The starting design is a 68-residue minibinder that lays its first two helices against an acylphosphatase from Baetidae.

Target sequence: MDWSEHSPLNGELISVDFEVFGKVQGVSYRKYAVAAAEKFNVRGWCKNTAKGSVRGNIEGPKAQVYLMKDWIRNEGSPYSKTESVEFGMEINIPSYKYTDFSSMEEEDKEEEN

Starting binder: SIGDLSPAQRAFLRELTRIYFELNPGEESSPDRIVEILFRVAKNNPGIDSEEGRAEFRRLVEAELAAQ

Computed backbone of the complex, before any changes:
């Protein structure tokens, strides 16, 4: 579902998974993602993967989530270089699952091979 | 063009604009960032070209600011 299929509704929350590829590890990406999520008032998490990407989840009102999606797609951390981004289906949720947006522990390389 | 957007799409872009300025107070005099965000959100719509699209989104942002 893209932005054209969703009208703004008071209090409606969505959740969307993401994975960003490129020069996104070793460049403080997760630190800046936490800061961006705090600025846009969204919740969720992100983590480095063993294959060199960053993946996570964003939840919040649709407008704030779209500000965060734009940051992920078009800005990133200062030294990052985004090559591509995958966003999952936007799912309506009845309430928040998380209390903030946090950086999570890295995935084990052996499990990603 | 922005005129090809549905009423729901236009309403969402106004909401996005309103929320952006709530989260970024003081940026009302220099709206370039939100204009670029709106363009990027809508760029996959048929008929929106980069030059005219940005100008149209700037007018949308300015109208929203005037309406408060």
């Amino acid at each position: 579902m893209d932005w054209s299929e969703h009208s703004p509704l008071n209090g409606e929350l969505i959740s969307v998974d993401f994975e960003v590829f490129g020069k996104v590890q070793g460049v403080s990406y997760r630190k800046y993602a936490v800061a961006a999520a705090e600025k846009f008032n969204v919740r969720g998490w992100c983590k480095n993967t063993a294959k060199g990407s960053v993946r996570g989840n964003i939840e919040g009102p649709k407008a704030q989530v779209y500000l965060m999606k734009d940051w992920i797609r078009n800005e990133g951390s200062p030294y990052s270089k985004t090559e591509s981004v995958e966003f999952g289906m936007e799912i309506n949720i009845p309430s928040y699952k998380y209390t903030d947006f946090s950086s999570m522990e890295e995935e084990d390389k052996e499990e990603e091979n | 063009s922005i005129g090809d957007l549905s009423p729901a799409q236009r309403a969402f872009l106004r909401e996005l604009t309103r929320i952006y300025f709530e989260l970024n107070p003081g940026e009302e005099s220099s709206p370039d960032r939100i204009v670029e965000i709106l363009f990027r959100v809508a760029k996959n719509n048929p008929g929106i070209d980069s030059e005219e699209g940005r100008a149209e989104f700037r007018r949308l942002v300015e109208a929203e600011l005037a309406a408060q």

Binder helix 1 runs from the target's N-terminal segment, around W3 and P8, across a mostly nonpolar patch formed by A63, Y66, L67 and F40. Helix 2 lies alongside and reaches target D70 and N74. All structures and binding effects described here are inferred by computation, not observed in experiments. Each candidate is built from and compared with the best design so far, called the reference, and substitutions are always in the binder.

The first candidate is Q9N/R40I. Q9 in helix 1 rests against target W3 and S4, while R40 in helix 2 forms a salt bridge with target D70 and touches N74. The pair is predicted to be very damaging, and the binder can no longer be placed reliably. Isoleucine cannot pair with a carboxylate, which is a plausible cause, though the shorter residue 9 may contribute.

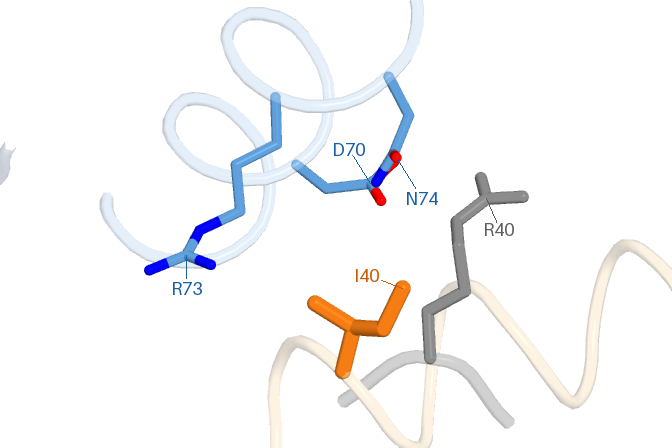
R40I beside target D70, R73 and N74, with the old side chain gray, the new one orange and target residues blue. The close-ups each come from a single predicted structure, whose polar contacts are dashed; the text goes by what most predictions agree on, which may be fewer bonds.

In F12E/E36K, the helix 1 ring being replaced sits among target W3, P8, K62, A63 and Y66, whereas E36 in helix 2 has no lasting partner. The predicted effect is strongly negative, with no dependable binding mode. Putting a charge into an aromatic ring's surroundings may be costly, but the charge reversal at 36 could also matter.

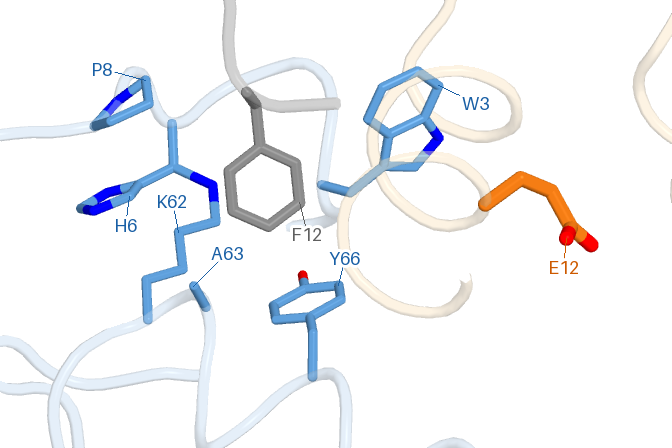
F12E overlaid on the earlier pose, near target W3, P8 and Y66.

F12L/L23F puts leucine in place of that same ring and enlarges L23, which meets target F40 from the end of helix 1. This is expected to hurt badly, and the model finds no convincing arrangement. Both sites stay hydrophobic, so shape probably matters at one or both.

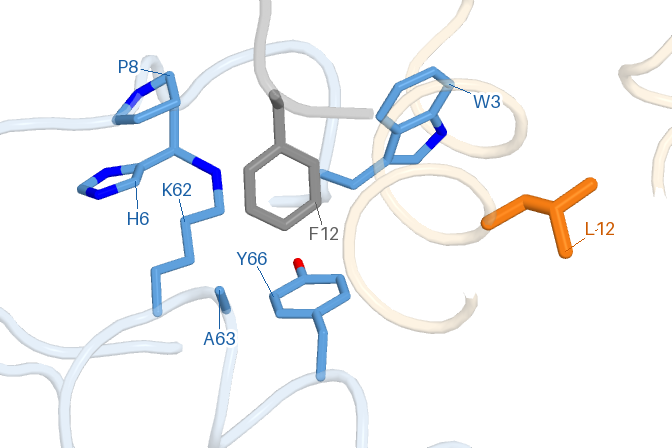
F12L overlaid on the earlier pose, near target W3, A63 and Y66.

I19V/Y20F alters neighbours in helix 1: I19 touches target A63 and Q64, and Y20 touches target L67. By the model, this candidate is far less likely to bind, and its placement becomes uncertain. Only a methyl group and a hydroxyl are removed, and the contacts do not explain so large an effect.

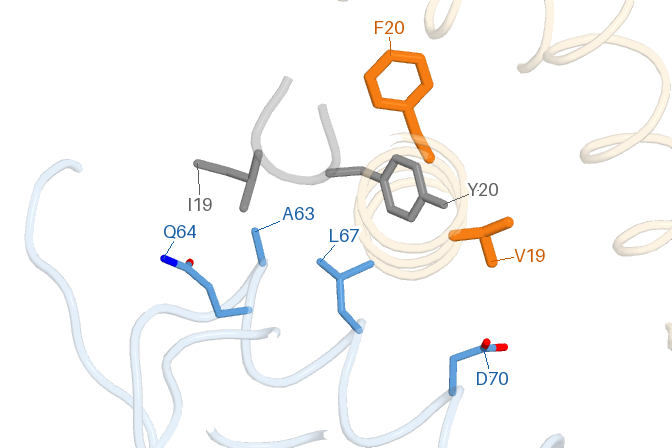
I19V/Y20F overlaid on the earlier pose, near target A63, Q64 and L67.

Q9E/F12E changes two helix 1 residues that both lean on target W3. It is predicted to diminish binding sharply, leaving no well-defined complex. Two new carboxylates may be poorly suited to a tryptophan in an already acidic stretch of the target.

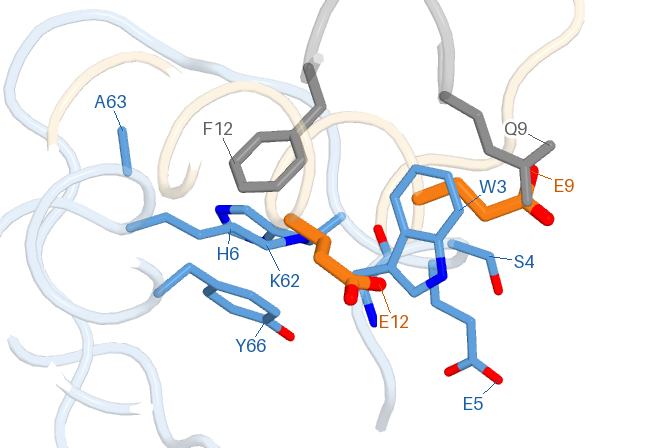
Q9E/F12E overlaid on the earlier pose, near target W3, S4 and E5.

F12E/P46L again replaces the ring beside target W3 and Y66, this time along with P46, a helix 2 residue with no regular target contact. The predicted effect is positive, and this becomes the reference. The binder shifts: L5 and Q9 leave target W3, E12 retains only target P8, and L46 settles against target L9 and Y66. Binder E15 also gains target L9, and binder V41 gains target Y66 and D70. Since F12E fares badly with other partners, leucine may be supplying a hydrophobic anchor for a new pose, although neither substitution is tested alone.

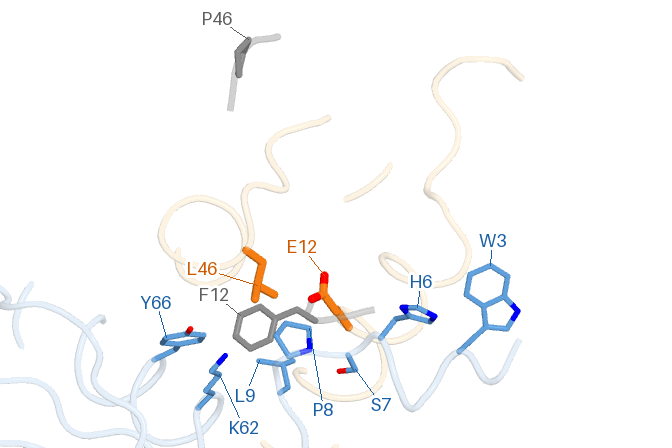
F12E/P46L with target W3, P8, L9 and Y66.

L23I/N45T introduces two β-branched side chains. In the shifted pose, L23 still meets target F40, and N45 in helix 2 lies against target Y66 while hydrogen bonding to K69. The combination is expected to hurt greatly. I23 keeps target F40 and adds Q64, but T45 lacks the hydrogen bond and binder L46 loses target Y66. A loosened end of helix 2 is one likely reason.

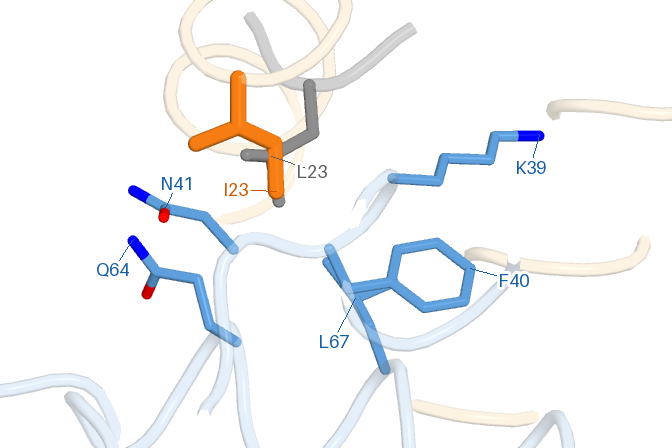
L23I with target F40, Q64 and L67.

P7I/I19V pairs a helix 1 proline that has no persistent target contact with the isoleucine beside target A63 and Q64. It is predicted to be tolerated, without a clear gain, so the reference stays. I7 finds no partner, and V19 keeps only target A63. A salt bridge between binder R33 and target E75 also disappears, suggesting that it is dispensable.

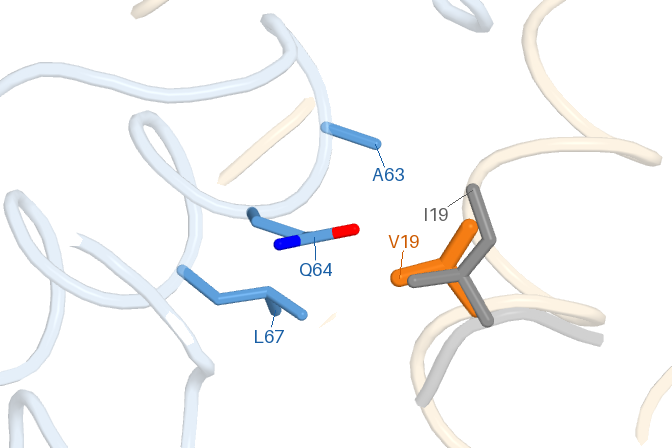
I19V with target A63, Q64 and L67.

L16F/R33N changes the helix 1 leucine resting on target L67 and the helix 2 arginine paired with target E75. Modelled binding is greatly diminished. F16 meets target A63 and Y66 instead, N33 disengages, and binder L46 loses target L9 and Y66. The larger ring may disturb the packing around Y66.

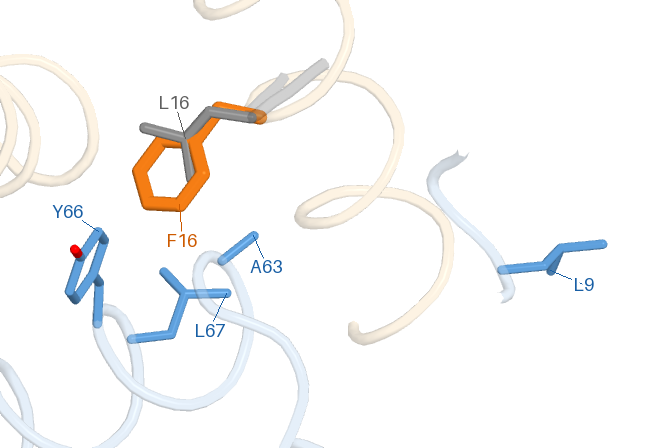
L16F with target L9, A63, Y66 and L67.

With E12H/V41F, the original glutamate touches target P8, and the helix 2 valine fits against target Y66, L67 and D70. The predicted effect is severely negative, and no trustworthy pose emerges. Phenylalanine may be too large for the valine's space, though the histidine cannot be excluded as a cause.

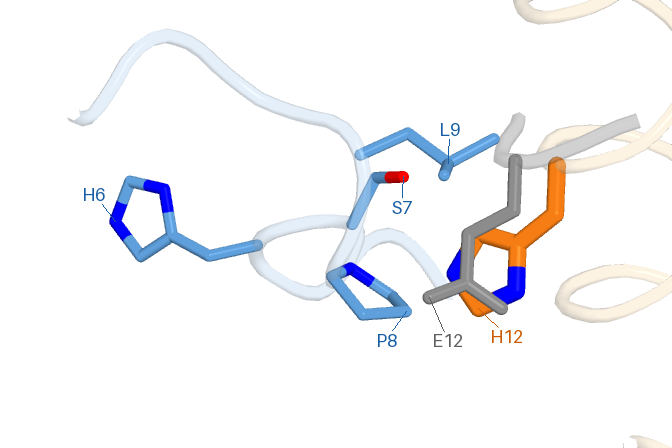
E12H with target H6, S7, P8 and L9.

E12A/N45S shortens both the side chain on target P8 and the one that meets target Y66 and K69. This candidate is less likely to bind, by the model. A12 touches target P8 and L9, while S45 keeps target Y66 without bonding to K69. Serine may simply be too short to make that bond.

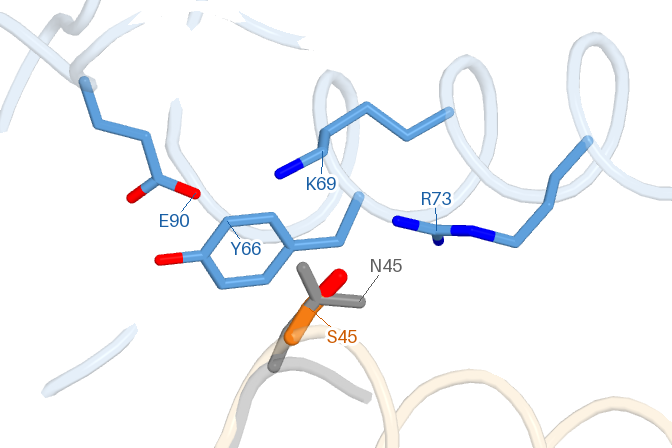
N45S with target Y66, K69 and R73.

P25V/E28G falls in the loop between helices 1 and 2, where neither original residue consistently touches the target. It is predicted to be advantageous, and both substitutions join F12E/P46L in the reference. V25 now lies against target K39 and F40, while G28 remains free. Binder Y20 regains target L67, although binder N24 loses its hydrogen bond to target K39. Valine probably extends the nonpolar interface and glycine may let the loop adjust, but their shares cannot be separated.

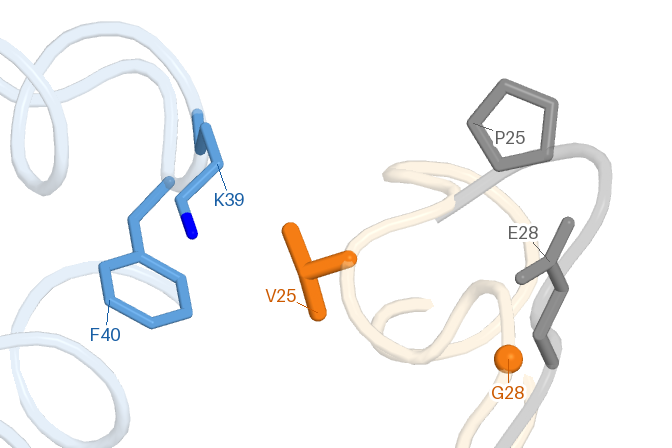
P25V/E28G with target K39 and F40, the old binder overlaid on the new pose.

L23F/I37F places rings at L23, beside target F40, and at I37 in helix 2, which only grazes target D70. The pair is predicted to be highly damaging. F23 reaches target F40, N41 and Q64, and F37 reaches target L67 and D70. Meanwhile, binder L16 and Y20 lose target L67, and binder V25 loses target K39. The added bulk appears to make its contacts at the expense of existing ones.

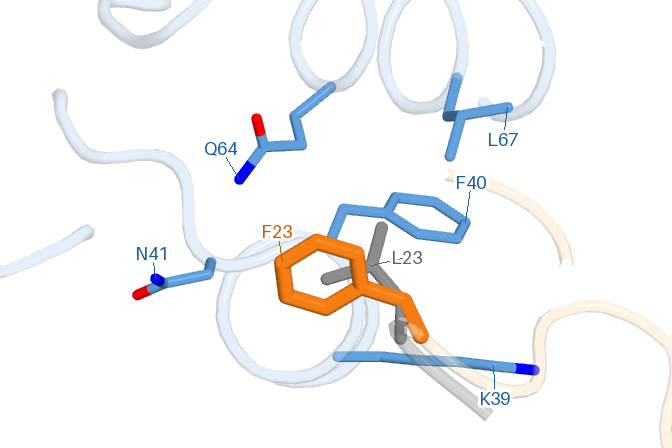
L23F with target F40, N41 and Q64.

E12K/R33K reverses the charge next to target P8 and swaps the arginine that pairs with target E75 for lysine. Predicted binding is essentially unchanged, and the reference is kept. Neither lysine holds a target contact, which suggests that neither original side chain is essential in this pose.

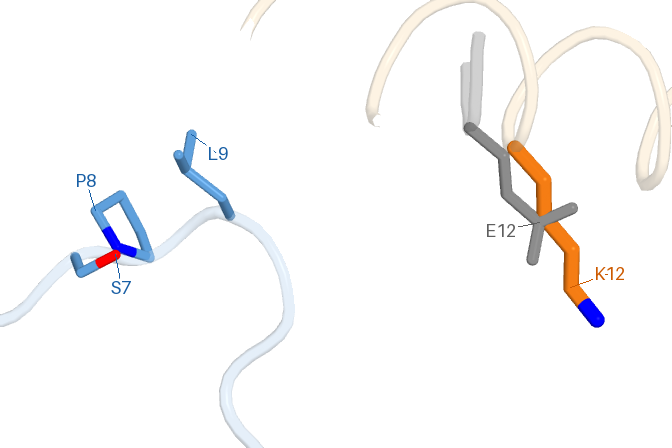
E12K with target S7, P8 and L9.

L23E/N45F makes the partner of target F40 charged, and the partner of target Y66 and K69 aromatic. The model rates this candidate much less likely to bind. E23 leaves F40 to touch target N41 and hydrogen bond with Q64, while F45 spreads over target Y66, K69, D70 and R73. These contacts apparently cannot replace the leucine's packing and the asparagine's hydrogen bond.

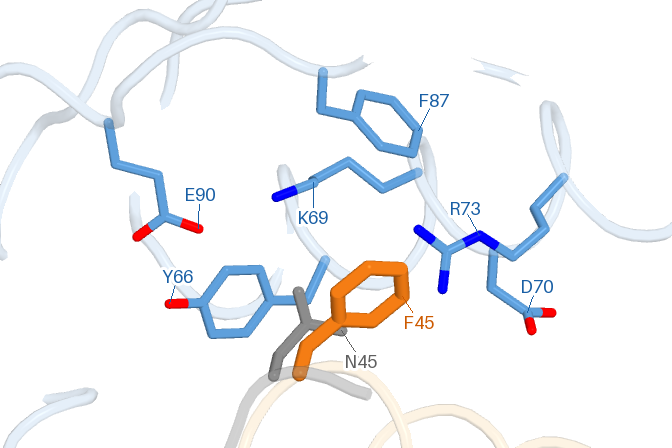
N45F with target Y66, K69, D70 and R73.

N45F/L46F changes adjacent helix 2 residues that share target Y66, with N45 also bonding to target K69 and L46 touching target L9. It is expected to hurt severely. F45 keeps only Y66, and F46 only L9. Phenylalanine cannot supply the hydrogen bond, and neighbouring rings may fit poorly here.

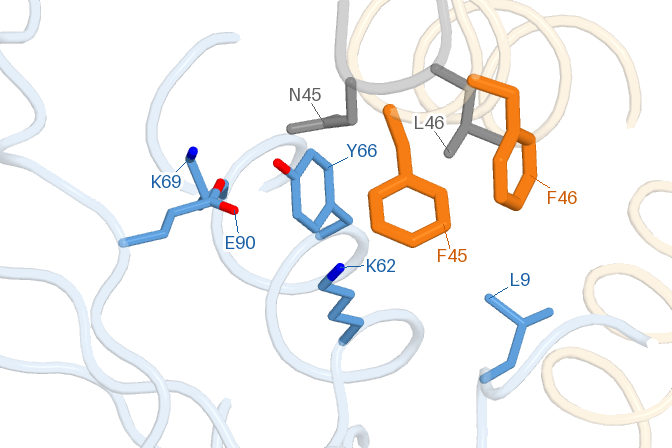
N45F/L46F with target L9, Y66 and K69.

I19M/L46Y replaces the isoleucine on target A63 and Q64 and the leucine spanning target L9 and Y66. The predicted effect is strongly negative. M19 retains only Q64, and Y46 only Y66. Like phenylalanine, tyrosine at 46 holds just one of leucine's partners, suggesting that a branched aliphatic shape suits this gap, though methionine may share the blame.

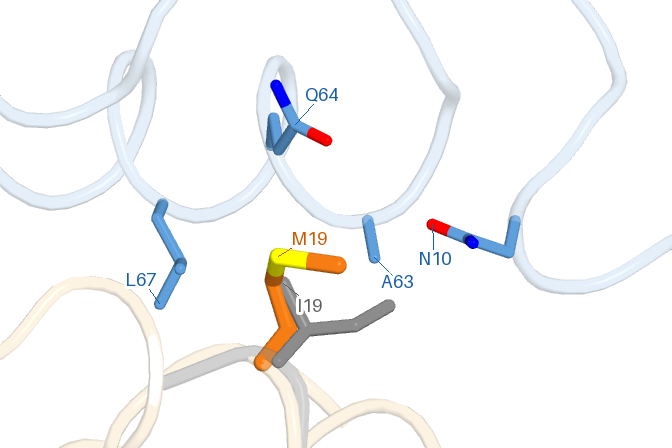
I19M with target A63, Q64 and L67.

The best design overall is F12E/P25V/E28G/P46L. It has a confidently modelled interface and is predicted to be far more likely to bind than the starting design.

Final binder: SIGDLSPAQRAELRELTRIYFELNVGEGSSPDRIVEILFRVAKNNLGIDSEEGRAEFRRLVEAELAAQ

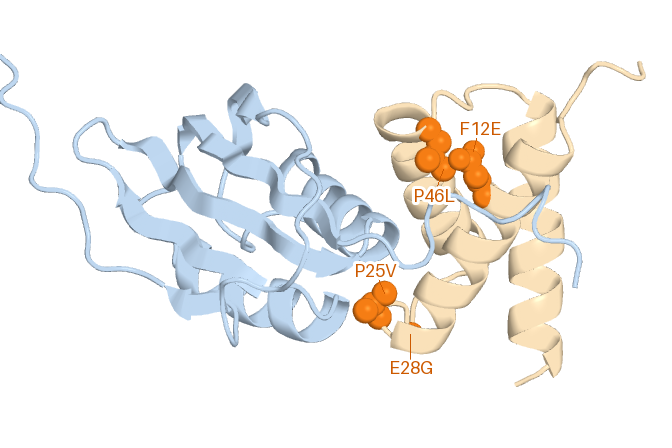
The whole final complex, with the target pale blue, the binder pale orange and the side chains that differ from the start as orange spheres.

Against this target, the predictions favor a band of mostly aliphatic side chains. Binder L46 spans target L9 and Y66, and binder V41 meets target Y66 and D70. Binder L16 and Y20 cover target L67, binder I19 sits on target A63 and Q64, and binder L23 and V25 gather at target F40.

They also favor particular polar partners: asparagine at binder position 45 for target K69, and arginine at 40 for target D70 and E75. Every candidate that replaces N45 loses its hydrogen bond and is predicted to bind less well. Binder positions 12 and 33 appear more forgiving in the final pose, where both accept lysine.

The predictions argue against new aromatic rings at binder positions 16, 23, 37, 41, 45 and 46, and against a negative charge at 23. Because the substitutions all come in pairs, these single-position preferences are inferences, but together they favor side chains that preserve their neighbours' fit over larger ones that merely touch more of the target.